Biochemist: A tryptophan on a helix near the end of the target chain is the most distinctive feature of this site, so let's start there. The target is a STAS/SEC14 domain-containing protein from Roseimicrobium, and the binder is a nanobody. Both are numbered sequentially along the chains shown, not by an antibody scheme.
Target sequence: MQCPALEHGELAFNATRAFYRPRGIISPCLLVDLLCYVLQDVRARGRKEVLLNLTGISGFDSPDAEFRRWAVKRWARAANGEMRVALVLNPEYICPERSGMVTAAQEGLHAHVTSDEHEALEWLDVWRSML
Starting nanobody: QVQLVESGGGLVQAGGSLRLSCAASGSIFRLNAMGWYRQAPGKQREVVATSMSDGGILYADSVKGRFTISRDNDKNTVDLQMNNLKPEDTADYYCRALRLSRSRRLENYWGQGTQVTVSS

Predicted structure:
């Protein structure tokens, strides 16, 4: 049985968190749907921490602020306030206005955006220690 | 290396307010997280509110809407504004700070605590 989330890469796990590092060309709307599925699957498997490294994805220019807010609301619903999401993006996709991070806070999505995967993993480690 | 100094505890009537303050001194490195924890007699220490250096905040369900954490990353201070206090909030309150060392070890720092008593 083929799962749409796995068409662009495999979801990997260790004892505490999930890792998803998809690659390839994908439309921005499909990427939003793909990540909603991934977040729901990670929750179903009992993990509350996820690293999403999207630096291998291409096929679209950096989205505008309204698209970013829409996407974050979708992901916030999928995470259901239960997850810590570390997102790694190429720098041109990190919004200077931080509209996505403002929306994440408003929607109760606990997320961090960075261009450095090592920093993303450290953020997850710090969060786990504080809880 | 890092020393935490709390202030602001005391006795207050139910419905009242208190503001706790915590200042970190010592190393000039930015702390990755700061937060407030509390321990009532006979209970385990529990998280009240936490603040990450990137602005992330978490509150315990029992204090949401009543308590507000604020942090000054430049001064390495964290405050807890406690409004509409209830007798159930009576506890020793502890400041905590977390630093990720250069060797990637998580270093915990705890304050000595400040007592908050809420009378009915």
């Amino acid at each position: 049985m083929q799962c749409p989330a796995l068409e662009h890469g495999e979801l990997a796990f260790n004892a505490t968190r999930a890792f998803y590092r998809p690659r390839g060309i994908i439309s921005p709307c499909l990427l939003v749907d793909l990540l909603c599925y991934v977040l729901q699957d990670v929750r179903a498997r009992g993990r509350k921490e996820v690293l999403l490294n999207l630096t291998g994805i291409s096929g679209f220019d950096s989205p505008d602020a309204e698209f970013r807010r829409w996407a974050v609301k979708r992901w916030a619903r999928a995470a259901n306030g239960e997850m810590r999401v570390a997102l790694v993006l190429n720098p041109e996709y990190i919004c200077p206005e931080r509209s996505g991070m403002v929306t994440a806070a408003q929607e109760g999505l606990h997320a961090h955006v960075t261009s450095d995967e090592h920093e993303a993993l450290e953020w997850l480690d710090v969060w786990r220690s504080m809880l | 290396q890092v020393q935490l100094v709390e202030s602001g505890g005391g006795l207050v009537q139910a419905g009242g307010s208190l503001r706790l303050s915590c200042a970190a001194s010592g190393s000039i490195f930015r702390l990755n997280a700061m937060g407030w924890y509390r321990q009532a007699p006979g209970k385990q220490r529990e998280v009240v509110a936490t603040s990450m250096s990137d602005g992330g905040i978490l509150y315990a369900d029992s204090v949401k809407g009543r308590f507000t954490i604020s942090r000054d990353n430049d001064k390495n201070t964290v405050d807890l504004q406690m409004n509409n206090l209830k007798p159930e909030d009576t506890a020793d309150y502890y400041c905590r700070a977390l630093r990720l060392s250069r060797s990637r070890r998580l270093e915990n720092y705890w304050g000595q605590g400040t007592q908050v008593t809420v009378s009915s």
That tryptophan is W127. What surrounds it, and how does the starting nanobody meet it?

Structural biologist: Every structure and every binding result we discuss is a computer prediction, not a laboratory measurement. In the model, the target's W127 shares its helix with E122, W123, D125, V126, S129 and M130, and the strand residues A111 and H112 lie close by. So the surface is greasy and aromatic, with acidic residues and polar groups around it. From the binder, M52 and L58 in CDR2 pack on W127, while D54 hydrogen-bonds to H112 and W123. A33 in CDR1 and T50 in CDR2 pack on M130. In CDR3, L100 packs on E122, and R104 pairs its positive charge with E122's negative one.

Biochemist: Take that CDR3 arginine first. What does R104H do?

Structural biologist: Computed binding goes down. In the starting design R104 has a salt bridge with E122, and it also packs on and hydrogen-bonds to H118. The mutant has no reliable pose, so its new contacts can't be read. A likely reason is that histidine is shorter and carries less positive charge to offer E122. The starting design stays the running best.

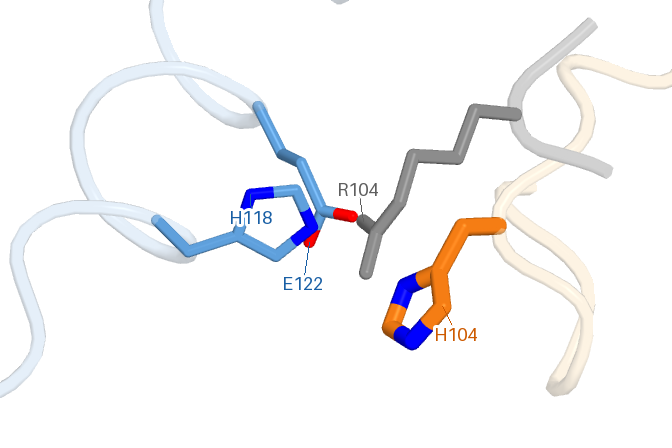
R104H in close-up, with the old side chain in gray, the new one in orange, and the target's H118 and E122 in blue. These views use one predicted model apiece and draw its polar contacts as dashes; some don't hold up in repeat predictions, and the text doesn't count them.

Biochemist: Next is a triple mutant, A33W+I57V+L100K, with one change in each CDR.

Structural biologist: This one is predicted to bind worse. Before the changes, A33 packs on M130, I57 only grazes H110 and W127, and L100 packs on E122. The model gives no dependable placement for the replacements. Tryptophan is far bulkier than alanine and may not fit against M130, but with three changes made together, none can be singled out. The running best is still the starting design.

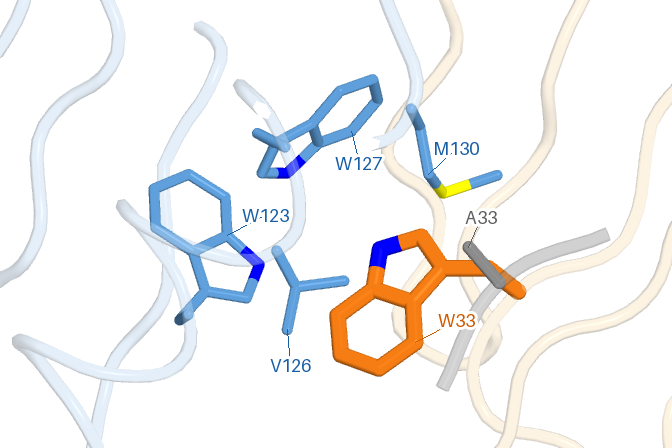
A33W in close-up, with the target's W123, V126, W127 and M130.

Biochemist: What about L106I, late in CDR3? It only rearranges the same carbon atoms.

Structural biologist: Computed binding stays about where it was. L106 lightly touches D125, V126 and S129, whereas I106 packs more firmly on D125. Elsewhere, the binder's R96 loses a hydrogen bond to S129. The two side chains are equally greasy and the same size, which fits so small an effect. The change isn't carried forward.

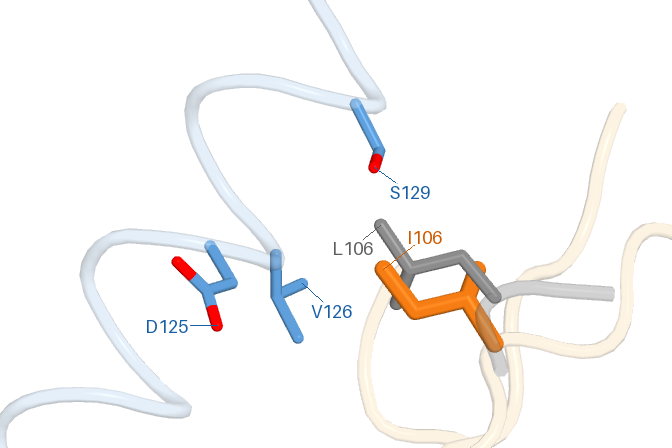
L106I in close-up, with the target's D125, V126 and S129.

Biochemist: G35Y puts a large aromatic ring where CDR1 has no side chain at all.

Structural biologist: It is predicted to bind worse. G35 makes only slight contact with M130, and the mutant's pose is too uncertain to show where the tyrosine goes. Size is the probable problem, since a glycine this close to the target may leave little room for a ring. The running best doesn't change.

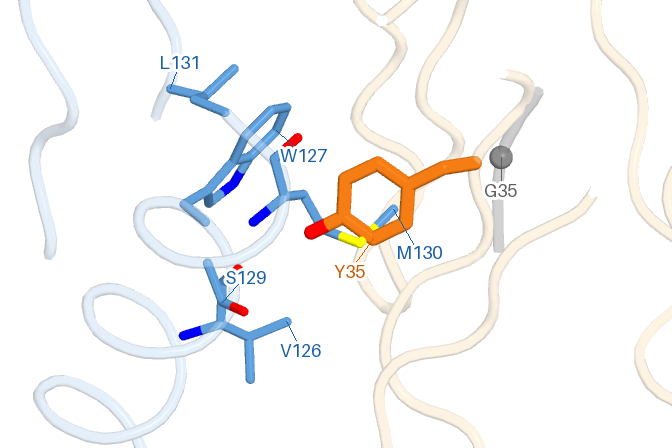
G35Y laid onto the earlier design's pose, with the target's V126, W127, S129, M130 and L131.

Biochemist: Now M34I+R104H, which pairs a CDR1 change with the histidine we saw earlier.

Structural biologist: Computed binding goes down again. M34 has only a light contact with M130, while R104 has its salt bridge with E122 and its contacts with H118. No trustworthy pose replaces them. R104H alone also lowers computed binding in this background, so it may account for the result, and what M34I adds is unknown. The starting design remains the running best.

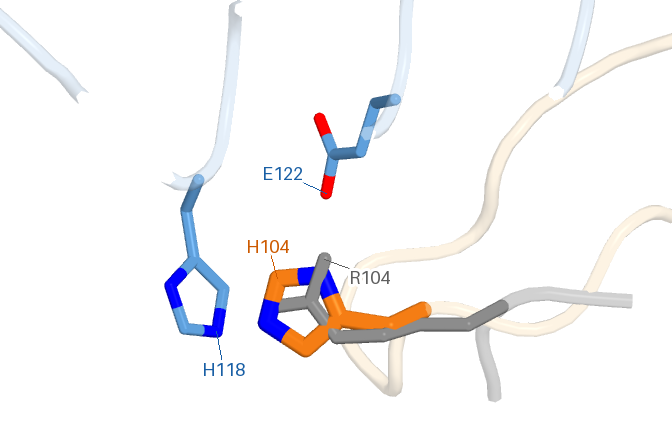
R104H from the M34I+R104H mutant, with the target's H118 and E122.

Biochemist: N32M+I57V+L58E changes CDR1 once and CDR2 twice. How does it do?

Structural biologist: The mutant is predicted to bind worse. N32 starts out packed on V126, I57 touches H110 and W127 lightly, and L58 packs on W127 and L131. The new arrangement can't be read with confidence. L58E is a plausible culprit, because it puts a negative charge where a greasy side chain met greasy neighbors, but nothing here isolates it. None of the three is kept.

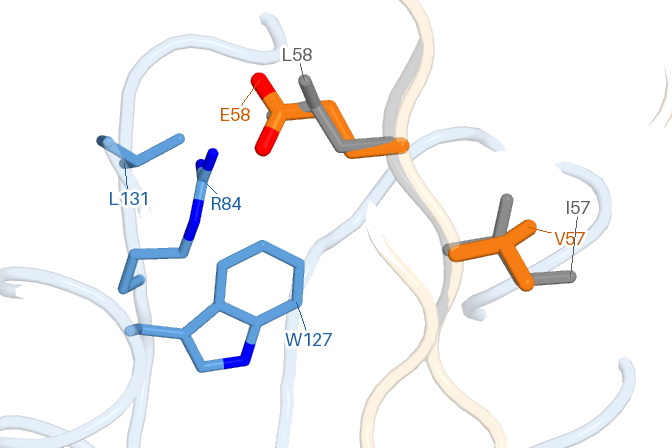
L58E and I57V laid onto the earlier design's pose, with the target's R84, W127 and L131.

Biochemist: And N32D+G56T, one change in CDR1 and one in CDR2?

Structural biologist: Computed binding goes down here as well. N32 packs on V126 in the running best, and G56 just brushes W127. The model is unsure how the mutant sits, so neither new side chain can be assigned a contact. Aspartate's charge suits a greasy valine poorly, which may contribute, though the two changes can't be separated. The starting design holds its place.

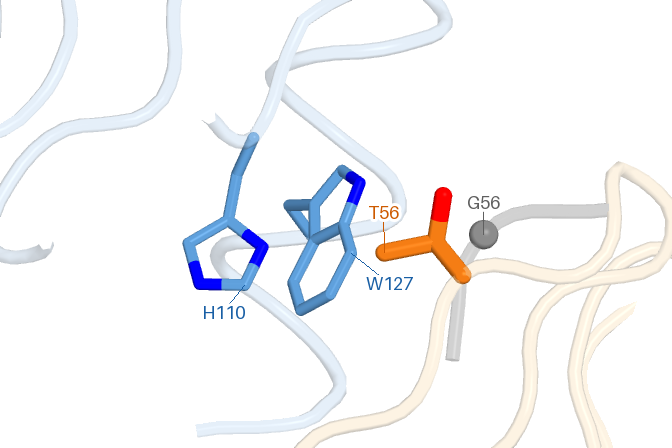
G56T in close-up, with the target's H110 and W127.

Biochemist: A33S+G56D+L100H makes all three positions more polar.

Structural biologist: It, too, is predicted to bind worse. The contacts at stake are A33 on M130, a faint touch of G56 on W127, and L100 on E122. With no confident model of the mutant, we can't say which are lost. Serine's polar group is a poor match for M130, but that is only one possible factor among three changes. The running best stays as it was.

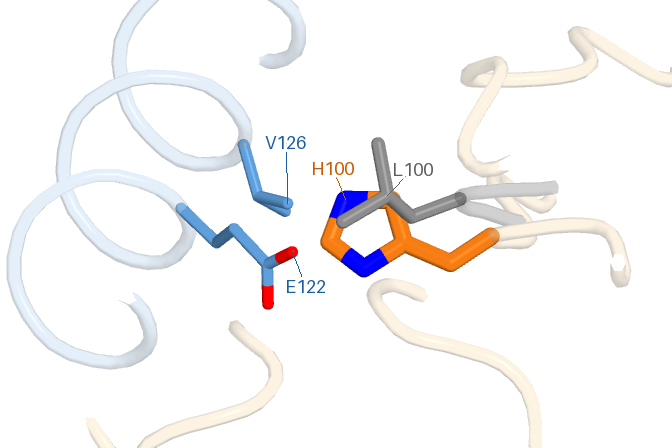
L100H laid onto the earlier design's pose, with the target's E122 and V126.

Biochemist: G56N changes that CDR2 glycine alone, giving it an amide side chain.

Structural biologist: Computed binding goes up by a large margin. G56 merely brushes W127, while N56 packs on it and also hydrogen-bonds to the backbone of A111. Asparagine probably helps because it brings both a polar group and some surface to a spot where glycine offers neither. The starting design plus G56N becomes the running best.

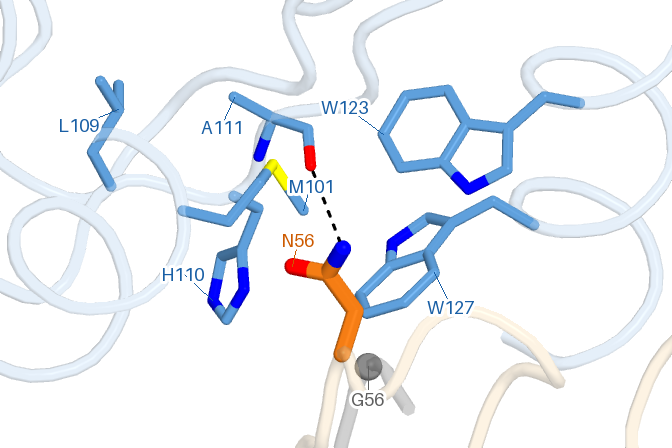
G56N in close-up, with the target's M101, L109, H110, A111, W123 and W127.

Biochemist: With N56 in place, consider L100V in CDR3, a slightly smaller greasy side chain.

Structural biologist: This mutant is predicted to bind better. V100 packs on E122 just as L100 does, and R104 actually loses its hydrogen bond to H118. The listed contacts therefore don't explain the gain. L100V joins G56N in the running best.

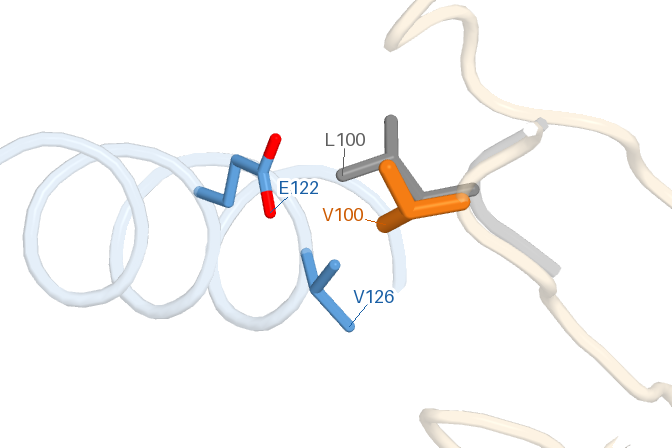
L100V in close-up, with the target's E122 and V126.

Biochemist: Could another small polar residue do asparagine's job? The mutant is N56T.

Structural biologist: Computed binding falls by a large margin. N56 now hydrogen-bonds to H110 as well as to the backbone of A111, and it packs on W127. T56 only skims A111 and W123, with both hydrogen bonds gone, and R104 loses its salt bridge with E122. Threonine is polar but has no amide, which may be why it can't stand in. N56 stays.

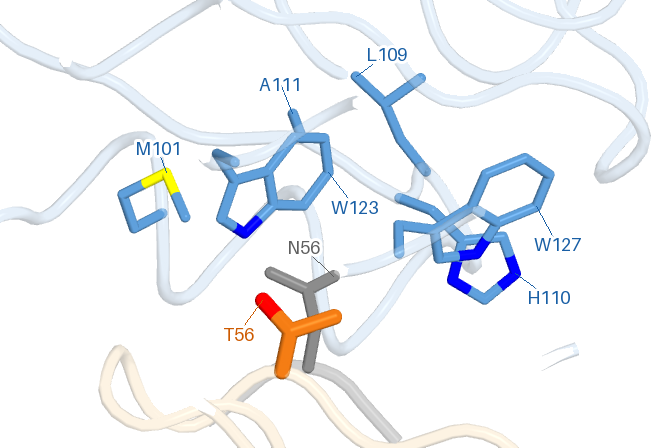
N56T in close-up, with the target's M101, L109, H110, A111, W123 and W127.

Biochemist: One position along, I57T trades a greasy side chain for a more polar one.

Structural biologist: It makes almost no difference to computed binding. Both I57 and T57 touch H110 and W127 only lightly. A side chain so marginal to the interface probably has little influence either way. The running best keeps I57.

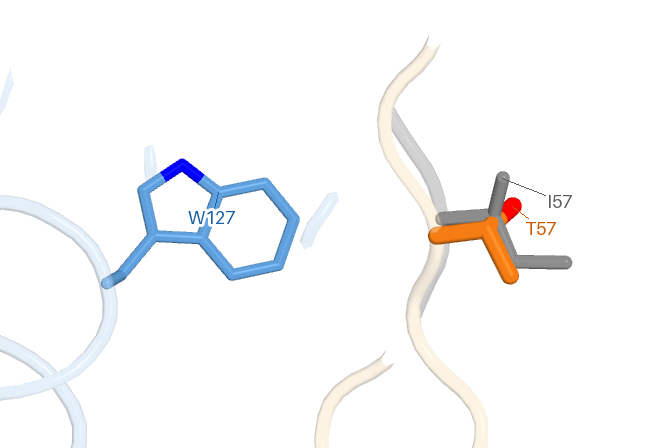
I57T in close-up, with the target's W127.

Biochemist: R104E reverses the charge at the CDR3 arginine.

Structural biologist: The mutant is predicted to bind worse. R104 has its salt bridge with E122 and packs on H118. E104 still packs on H118 and gains a hydrogen bond to it, but its negative charge now lies close to E122's. Repulsion between like charges is the likely cost. R104 remains in the running best.

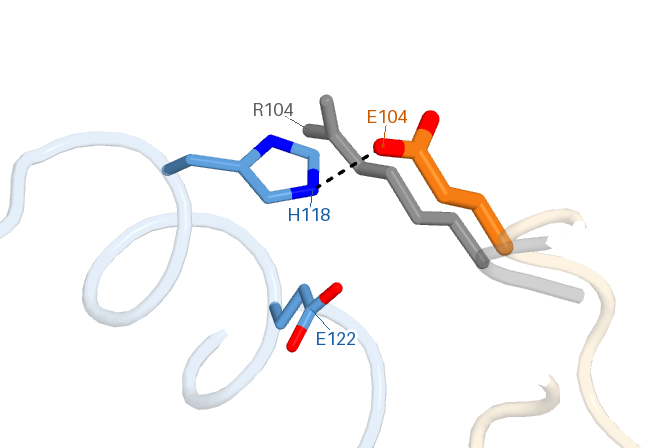
R104E in close-up, with the target's H118 and E122.

Biochemist: L58A+L98A trims two leucines to alanine, one in CDR2 and one in CDR3.

Structural biologist: Computed binding goes up. A58 keeps light contact with H110 and W127 but loses L131, and A98 only grazes V126, S129 and M130, where L98 packed on V126 and M130. Meanwhile L106 now packs on V126 and S129, though R96 loses a hydrogen bond to S129. Smaller side chains may leave L106 room to settle, but the pair can't be split. Both alanines enter the running best.

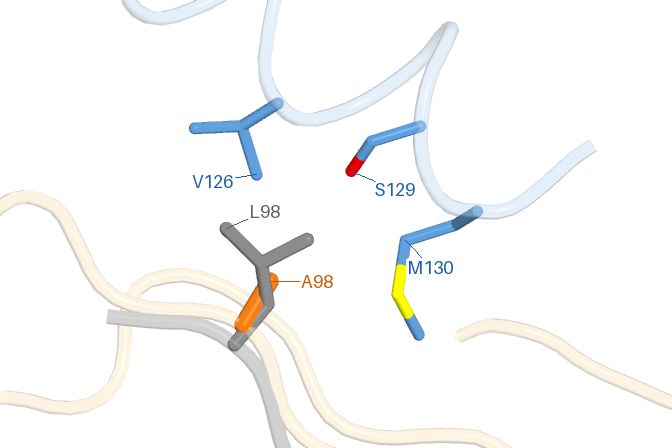
L98A from the L58A+L98A mutant, with the target's V126, S129 and M130.

Biochemist: V100K places a positive charge near the acidic residues of the helix.

Structural biologist: It is predicted to bind worse. V100 packs on E122, whereas K100 packs on E122 and D125 and forms a salt bridge with D125. On contacts alone that looks like an improvement, so they don't account for the drop. V100 is retained.

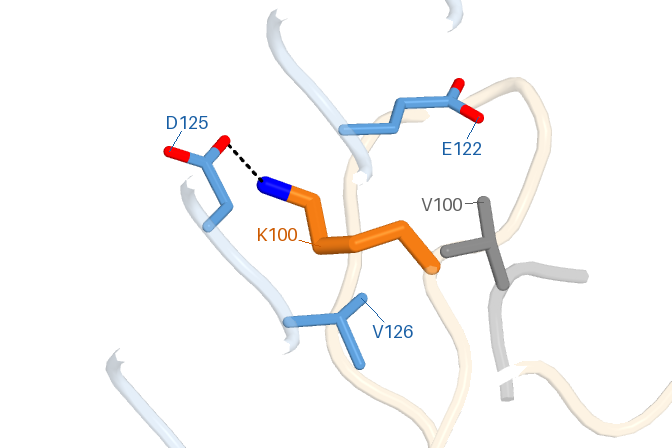
V100K in close-up, with the target's E122, D125 and V126.

Biochemist: T50F+R104H+L106I combines a new aromatic ring in CDR2 with two CDR3 changes we have met before.

Structural biologist: Computed binding goes up. T50 packs on M130 alone, but F50 reaches W127, M130 and L131. H104 replaces the arginine's salt bridge with a hydrogen bond to E122, and I106 adds D125 to the V126 and S129 that L106 already packs on. The binder's D54 and A58 also gain packing, on W123 and W127. A large aromatic ring suits this greasy patch, so T50F may matter most, but it isn't tested alone. All three changes join the running best.

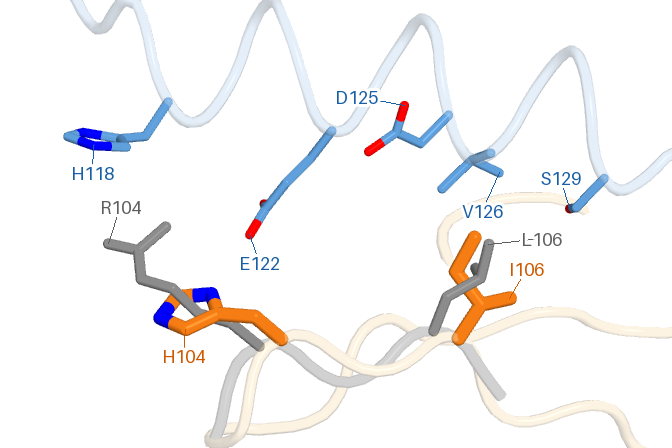
L106I and R104H from the T50F+R104H+L106I mutant, with the target's H118, E122, D125, V126 and S129.

Biochemist: Does I106V, one carbon smaller, alter anything?

Structural biologist: Computed binding is practically unchanged. V106 still packs on D125 and V126 but gives up S129, while the binder's N108 gains a hydrogen bond to S129. Those shifts may roughly cancel out. I106 stays.

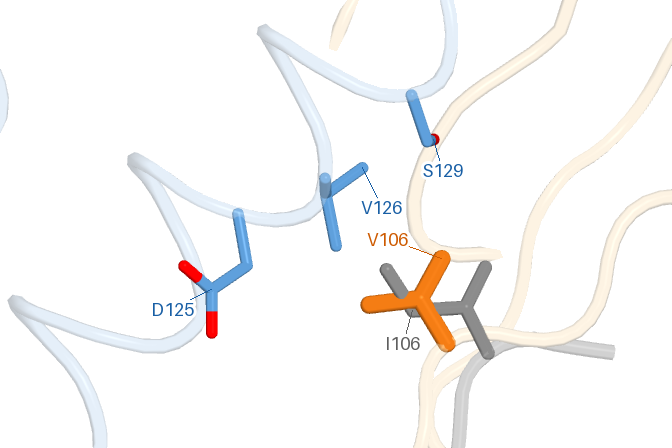
I106V in close-up, with the target's D125, V126 and S129.

Biochemist: Which design is the overall best, then?

Structural biologist: It is the starting nanobody with T50F, G56N, L58A, L98A, L100V, R104H and L106I, and its computed binding is far better than the start's.
Final nanobody: QVQLVESGGGLVQAGGSLRLSCAASGSIFRLNAMGWYRQAPGKQREVVAFSMSDGNIAYADSVKGRFTISRDNDKNTVDLQMNNLKPEDTADYYCRAARVSRSHRIENYWGQGTQVTVSS

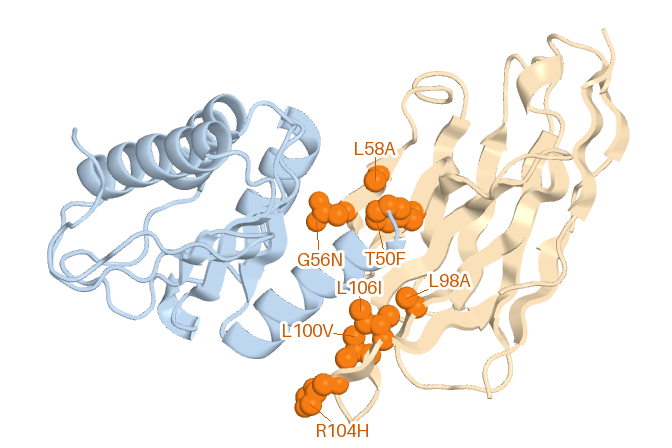
The whole final complex, with the target in pale blue, the binder in pale orange, and the side chains that differ from the start as orange spheres.

Biochemist: What does this target want from a binder?

Structural biologist: The predictions favor a CDR2 that covers W127 and its neighbors. The clearest lesson is at position 56, where asparagine's amide bonds to H110 and the A111 backbone while packing on the tryptophans. Glycine and threonine both do much worse there. At position 50 a large aromatic ring looks favorable, though only as part of a triple mutant. D54, which bonds to H112 and W123, and M52, which packs on W123, V126 and W127, are never varied, so they are sensible to keep but unproven.

Biochemist: And the other loops?

Structural biologist: In CDR3, position 100 favors a compact greasy valine over leucine, and lysine does worse despite its salt bridge. Position 106 accepts leucine, isoleucine or valine with little difference. Position 104 depends on its surroundings: a negative charge facing E122 is best avoided, while histidine does worse in the starting design yet appears in the best one. Small side chains at 58 and 98 look helpful, but only as a pair. In CDR1, the predictions disfavor a bulky ring at 35. Every mutant that alters N32 or A33 also does worse, but always alongside other changes, so keeping those two is caution, not a proven rule.